# Editing a minibinder against alligator ASC

The target is alligator apoptosis-associated speck-like protein containing a CARD (ASC), possibly a single domain of it: MDLRVSLLRKDFALDVKLKTLQKHHLLDVAEDLAADIGQHFIERFRSILIQRTREVNSVLDDLRTDILSQEQYDAIRSKGTKQEQMRELYDLLPGWDQERKDRVYKTLKKHNKSLIRELRGK

The starting minibinder has 92 residues: MSKREMAYKMAKLGVEKVAKKKGWEKPSDEHINKFADILMDAAKGESDDDIQDELEDFLMDDLKLSYQQIAQRQYMFKIVEAAKEILMNPNQ

Predicted complex (target, then binder):
Amino acid sequence: MDLRVSLLRKDFALDVKLKTLQKHHLLDVAEDLAADIGQHFIERFRSILIQRTREVNSVLDDLRTDILSQEQYDAIRSKGTKQEQMRELYDLLPGWDQERKDRVYKTLKKHNKSLIRELRGK
Amino acid sequence: MSKREMAYKMAKLGVEKVAKKKGWEKPSDEHINKFADILMDAAKGESDDDIQDELEDFLMDDLKLSYQQIAQRQYMFKIVEAAKEILMNPNQ
Repeated sequence: MDLRVSLLRKDFALDVKLKTLQKHHLLDVAEDLAADIGQHFIERFRSILIQRTREVNSVLDDLRTDILSQEQYDAIRSKGTKQEQMRELYDLLPGWDQERKDRVYKTLKKHNKSLIRELRGK
Repeated sequence: MSKREMAYKMAKLGVEKVAKKKGWEKPSDEHINKFADILMDAAKGESDDDIQDELEDFLMDDLKLSYQQIAQRQYMFKIVEAAKEILMNPNQ
């Protein structure tokens, strides 16, 4: 088998794949516009995240560094259960921009990786 | 062409699209190489969950894509899937 011919054929196959990906991306632009009006991940899975998030303290500690005020952090931490703490956190989300919601997602993923991986598969 | 060179070309395609979307003049070589590293990790058979975590972090931290930019995210994930197909079997 001529290795040079095999490599040239692989380069052609790669080129065809890349052009197909470019075509598919144009169709995805229309789909992306429609999806942008949907709920954020953390809003879509509110009930499950409130019920099943275990590492709540770590999430709150991370969010205190950049998006929770000390007053907000203390109000949330004053709740007696993890579920109540998560509900209190979610009460702040109305009015938050996408960047803050993305930050919550990333922090949830960092500290509750298995749960986020499970929900992401849905 | 080496696996790394192919990964770079595939990564460049994705990063160029994001650069255009962001209004950046040119794709960053650092971004292209980081994405190529992820493509190489996928081709080595790292778990899909690990690759998805790595790609999400790259997209959000380095490329500054929001989670809600679904089509851009999907496009980049499709490049990862193509890399698994192409780079795992170099003689096909």

The site has two characters. Target L14, L18 and L21 offer a hydrophobic surface to binder helix 1, while target K106, K109, R117 and R120 present positive charge to acidic helix 3. Binder helix 4 lies along a target loop running from H25 to H40.

All structures and outcomes here are computed, not measured. Each variant is made from the baseline, the best design so far, and compared with it.

## M6->L, L13->W, Q69->Y and Q92->T

With these edits, the predicted outcome for binding is a decline. In helix 1, L6 keeps target L14 but leaves K10, while the bulkier W13 meets target L18, L21 and Q22 as before. Y69 in helix 4 reaches target D36 and I37, and terminal T92 stays free. The binder shifts, and its M60 leaves target Y105 and K106, perhaps to accommodate the larger rings. The starting design remains the baseline.

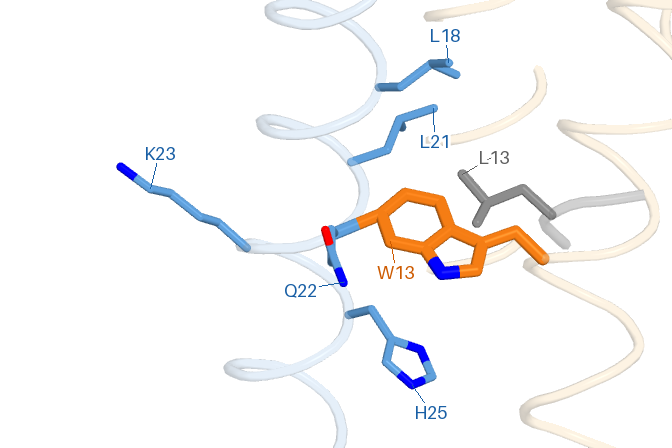
L13->W near target L18, L21 and Q22, with the old side chain gray, the new one orange and target residues blue. Each close-up shows one of several predicted models, with close polar atoms joined by dashes; the text counts only contacts that most of the models share.

## Q52->H

Q52->H is predicted to make the binder more potent. This helix 3 position already rests against target R120, and histidine adds a hydrogen bond to it. The arginine also changes salt-bridge partner, from binder E56 to D49. A polar ring may suit it by offering both a flat face and a hydrogen-bond acceptor. H52 is carried forward.

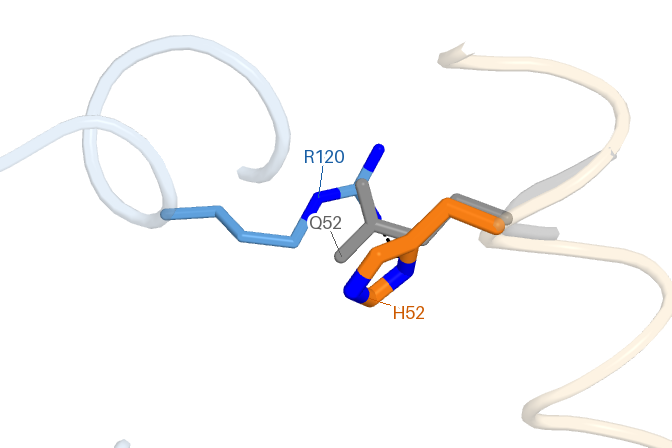
Q52->H beside target R120.

## M10->V, R73->M, M76->K and E81->D

Modelled binding for this variant is likely better than the baseline's. In helix 1, the smaller V10 trades target L14 and L18 for L21. In helix 4, M73 reaches target L27, where arginine had no lasting partner. Binder K76 and D81 make no stable contact.

The binder settles into a new position, with its V18 and F35 also against target L27 and its L65 against target V29. Burying these hydrophobic loop residues plausibly explains the gain, though no single edit can take the credit. All four join the baseline.

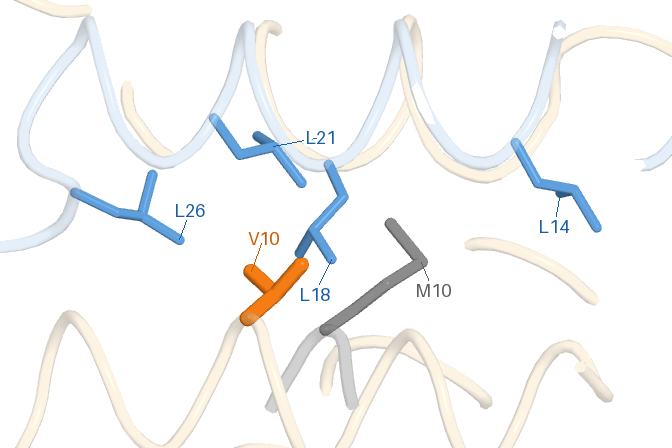
M10->V among target L14, L18, L21 and L26.

## A42->L

The computed result of A42->L is a steep decline in binding. Neither side chain at this helix 2 position engages the target, yet binder Q68 leaves target L33, and binder Q72 loses hydrogen bonds to the target backbone at D32 and A34. Direct contacts do not explain this; leucine may disturb the binder's own packing. Alanine stays.

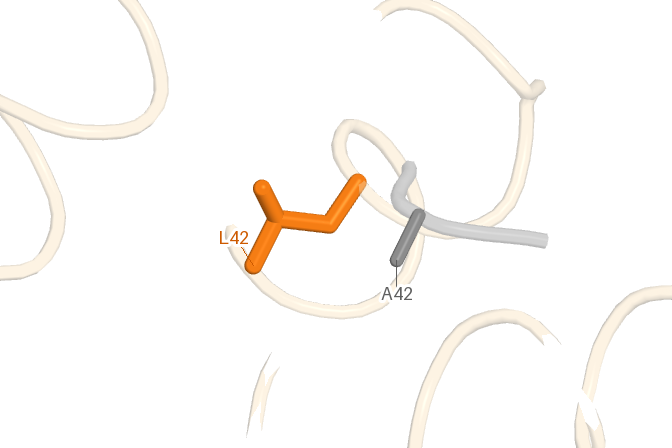
A42->L, with no target residue close enough to draw.

## D50->E, Q68->E, Q69->E and I86->L

These edits are expected to leave the binder far less potent. E50 preserves the salt bridge to target R117. In helix 4, however, E68 loses glutamine's packing on target L33 and its hydrogen bond to the G38 backbone, and E69 finds no partner. In helix 5, L86 only grazes target K17, where isoleucine held K17 and L21. The binder shifts, possibly because added negative charge suits the partly acidic target loop poorly. The edits are dropped.

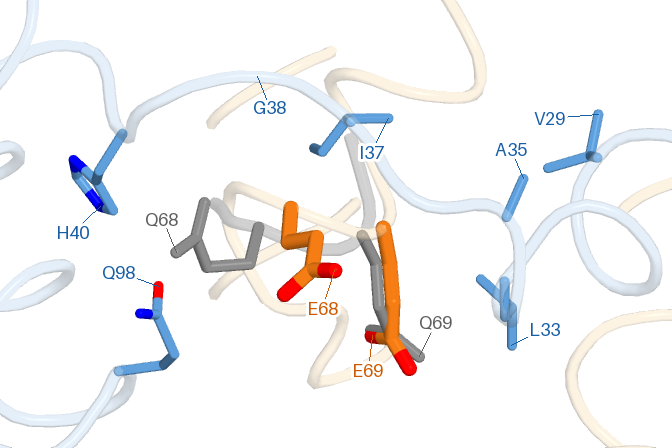
Q68->E and Q69->E near target V29, L33, I37 and G38.

## V10->M, D50->E, H52->L and Q69->E

Predicted binding here is likely far worse than the baseline's. The restored M10 only brushes target L21, while E50 and L52 in helix 3 loosen their hold on target R117 and R120. Binder E69 remains peripheral. Leucine's side chain cannot hydrogen bond, so a poorer match to the arginines may contribute. The baseline stands.

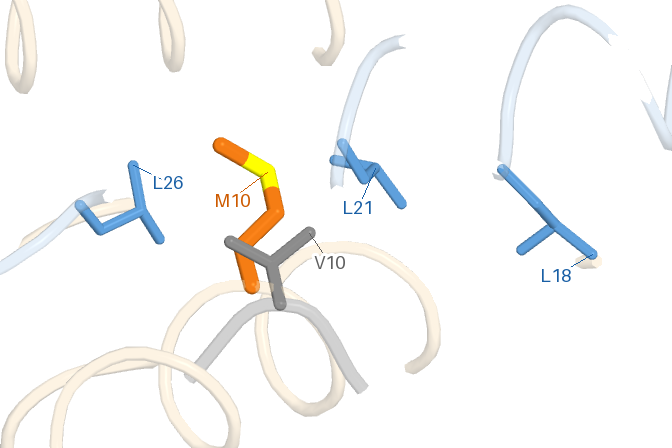
V10->M near target L18, L21 and L26.

## E54->K

For E54->K, the predicted outcome is essentially no change in binding. Although it sits in helix 3, position 54 has no lasting target contact with either charge, which probably explains the tolerance. Some packing lapses elsewhere, including binder N91 against target K10. The edit is not kept.

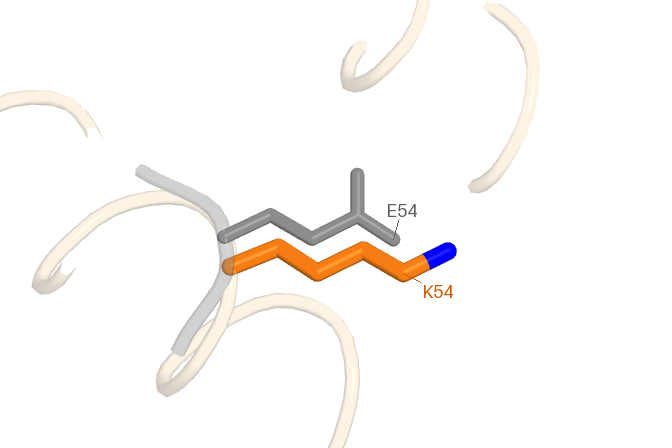
E54->K, with no target residue within drawing range.

## K21->I, S66->D, I86->W and N91->E

This set is predicted to render the binder much less potent. I21 in helix 1 loses target V29, and W86 exchanges target K17 and L21 for L14. In the binder's loops, D66 picks up target Q98 while E91 nearly lets go of target K10. Extra hydrophobicity apparently does not make up for the lost fit, and the set is discarded.

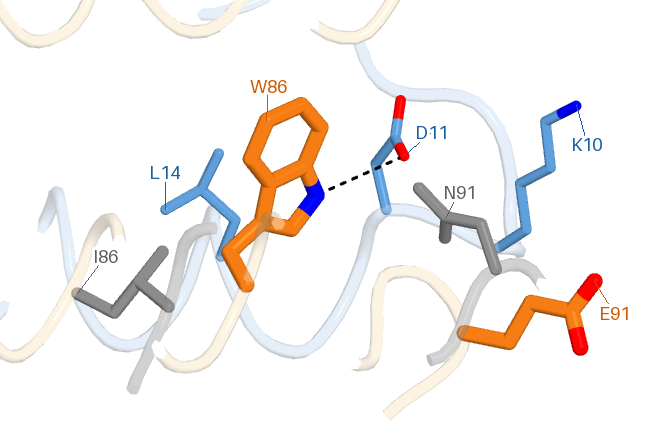
I86->W and N91->E near target K10, D11 and L14, with the old binder laid onto the new pose.

## M1->S, F35->H, L65->Q and I86->M

Computed binding likely falls far below the baseline's. The variant cannot be placed reliably, so its contacts are unknown. In the baseline, F35 in helix 2 covers target L27, loop residue L65 covers target V29, and I86 meets target K17 and L21; binder M1 is marginal. Making positions 35 and 65 more polar could undo that hydrophobic cover. Nothing is carried forward.

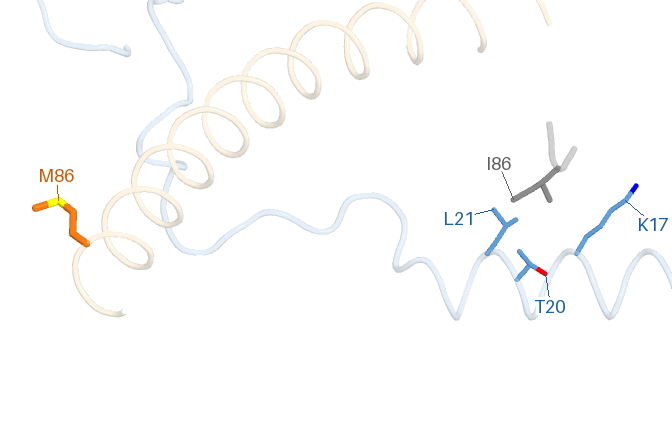
I86->M near target K17, T20 and L21, with the variant laid onto the earlier design's pose.

## H52->Y, S66->N, Y67->F and Q69->M

The modelled outcome of these edits is a large drop in binding. F67 in helix 4 keeps tyrosine's contacts with target H40, F41, D102 and Y105, and N66 still skims target D102. But Y52 scarcely reaches target R120, M69 has no partner, and binder F35 and L65 leave target L27 and V29. Those losses seem a likelier cause than the missing hydroxyl. The baseline is unchanged.

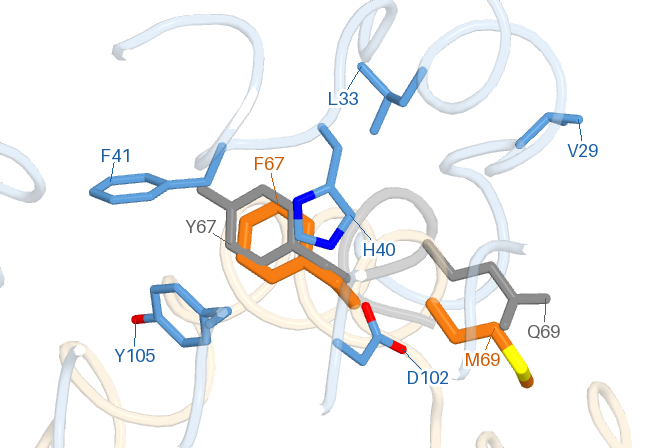
Y67->F and Q69->M near target V29, L33, H40, F41 and Y105.

## L13->M, F35->V, D53->L and F77->H

Together these are expected to make the binder far less potent, and no dependable arrangement emerges. Baseline D53 in helix 3 forms salt bridges with target K109, R117 and R120, which leucine cannot do. V35 may also be too short to reach target L27. Binder L13 had met target Q22, while binder F77 had no stable partner. The edits are set aside.

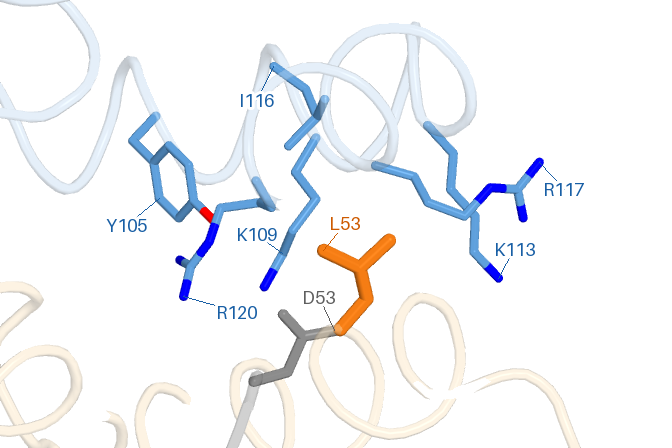
D53->L among target K109, K113, R117 and R120.

## Q68->F

With Q68->F alone, predicted binding is likely much worse than the baseline's. Glutamine lies against target L33 and I37 and hydrogen bonds to the G38 backbone. Phenylalanine instead rests on target G38, Q39, H40 and Q98, without that bond, and binder F35, H52 and L65 lose their packing too. Together with the earlier glutamate variant, this suggests the loop prefers a neutral hydrogen-bond donor here. Q68 stays.

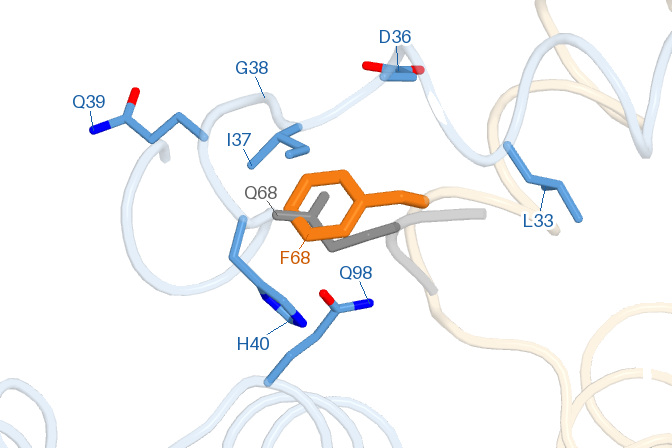
Q68->F near target L33, I37, G38, H40 and Q98.

## M6->Y, D53->Q, M60->E and S66->G

These edits bring a sharp predicted decline, with no trustworthy placement on the target. Q53 removes the charge facing the target's basic patch, and E60 puts an acid where methionine lay against target D102, Y105 and K106. Y6 adds bulk by target L14 and L18, and G66 may loosen a binder loop. Any could contribute, and none is kept.

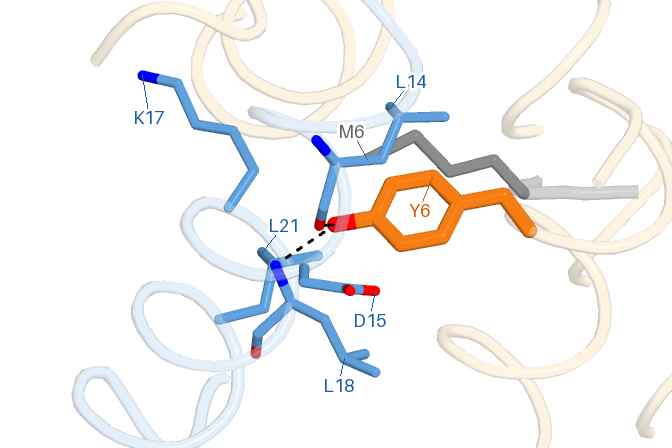
M6->Y near target L14, K17, L18 and L21.

## L13->M's position revisited: L13->K, V15->I, E56->K and D61->E

This combination is computed to leave the binder far less potent, and its position is uncertain. In baseline helix 3, E56 hydrogen bonds to target Y105 and pairs with K109, so lysine here probably meets repulsion. E61 retains the charge facing target K106, while the helix 1 edits alter side chains near target Q22 and L27. The baseline holds.

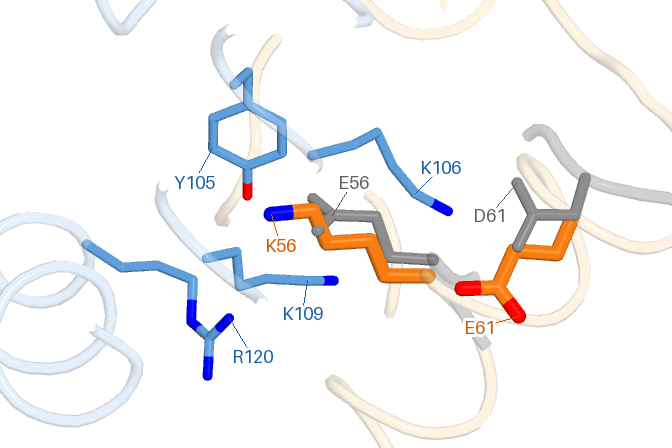
E56->K and D61->E near target Y105, K106 and K109, with the variant laid onto the earlier design's pose.

## K21->L, D49->E, M60->E and Q69->R

Expected binding is likely far poorer than the baseline's, and the new contacts cannot be read reliably. Binder K21 had rested on target V29, D49 had paired with target R120, and Q69 had skimmed the target loop. M60->E again puts an acid near target D102, a plausible liability, though it is not isolated. The variant is dropped.

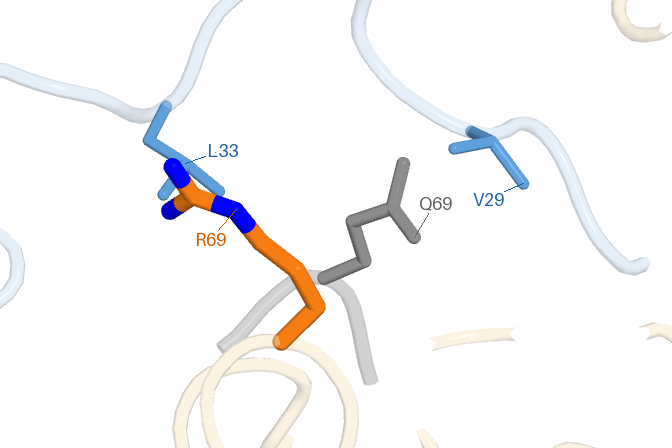
Q69->R near target V29 and L33, with the variant laid onto the earlier design's pose.

## K17->H, K21->M, S66->D and N91->Q

The predicted outcome is a major loss of binding. In helix 1, H17 gives up lysine's salt bridge to target D28, and M21 loses target V29. D66 meets target Q98, while Q91 hardly reaches target K10. The binder moves, taking its V18 and F35 off target L27, which suggests the lysines help align helix 1 with the loop. The edits are not retained.

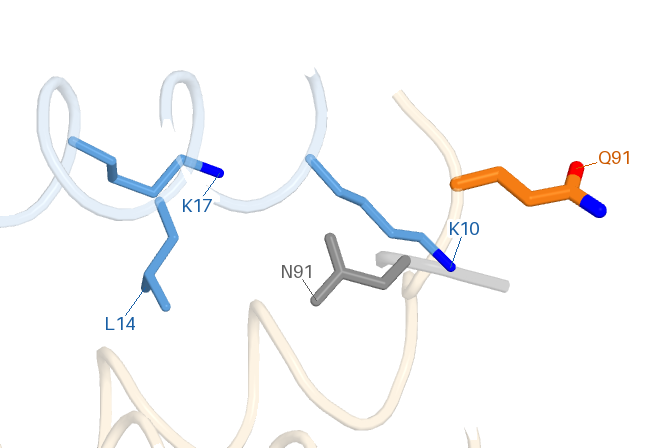
N91->Q near target K10, L14 and K17.

## I70->S

I70->S is predicted to make the binder less potent. This helix 4 position has no lasting target contact in the baseline or the variant. Even so, the binder shifts, and its M6, L13 and F35 leave target L14, Q22 and L27, respectively. The effect appears indirect, perhaps through weaker packing within the binder. Isoleucine stays.

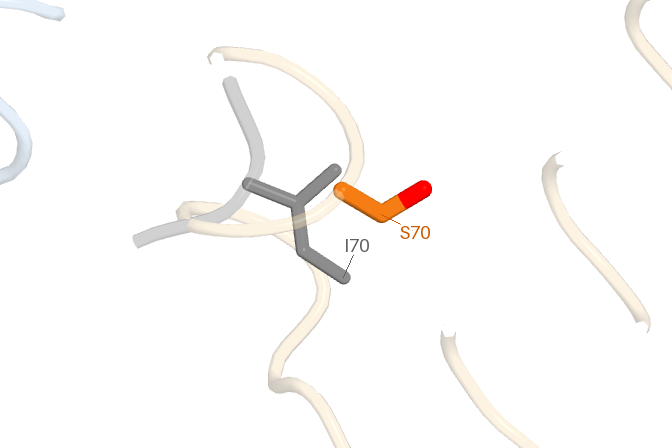
I70->S, with no target residue near enough to show.

## What this target wants

The best design carries Q52->H, M10->V, R73->M, M76->K and E81->D. It has a confidently modelled interface and is predicted to bind far better than the start: MSKREMAYKVAKLGVEKVAKKKGWEKPSDEHINKFADILMDAAKGESDDDIHDELEDFLMDDLKLSYQQIAQMQYKFKIVDAAKEILMNPNQ

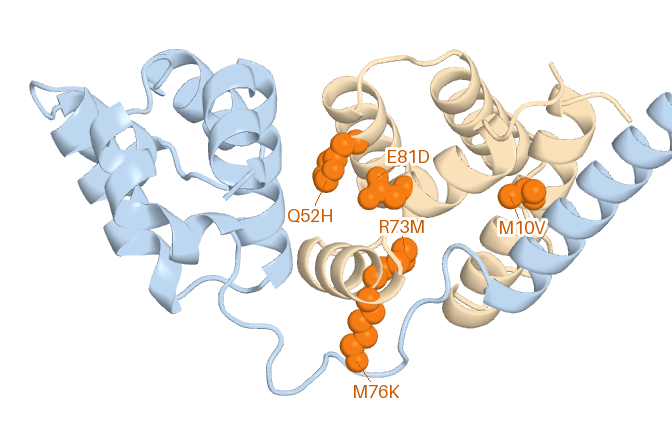
The whole final complex, with the target pale blue, the binder pale orange and side chains that differ from the start as orange spheres.

The predictions favor an acidic face on helix 3, with binder D49, D50, D53, E56, D57 and D61 opposite target K106, K109, R117 and R120. Alongside these, they favor histidine at 52 against target R120 and uncharged M60 against target Y105.

They also favor hydrophobic cover for the target loop: binder V18, F35, L59 and M73 around target L27, and binder L65 on target V29. Polar partners complete the fit, with binder K17 pairing with target D28 and the neutral amides of binder Q68 and Q72 bonding to the loop's backbone. Aromatic binder Y67 meets target H40, F41 and Y105, while moderately sized hydrophobic residues at binder positions 6, 10 and 86 line the target's leucine-rich helix.

Single edits argue against phenylalanine at binder position 68, leucine at 42 and serine at 70, the last two despite lacking direct contact. Combined edits caution, less specifically, against removing helix 3's contacting acids, charging position 60, replacing the lysines at 17 and 21, or making the loop's hydrophobic cover polar.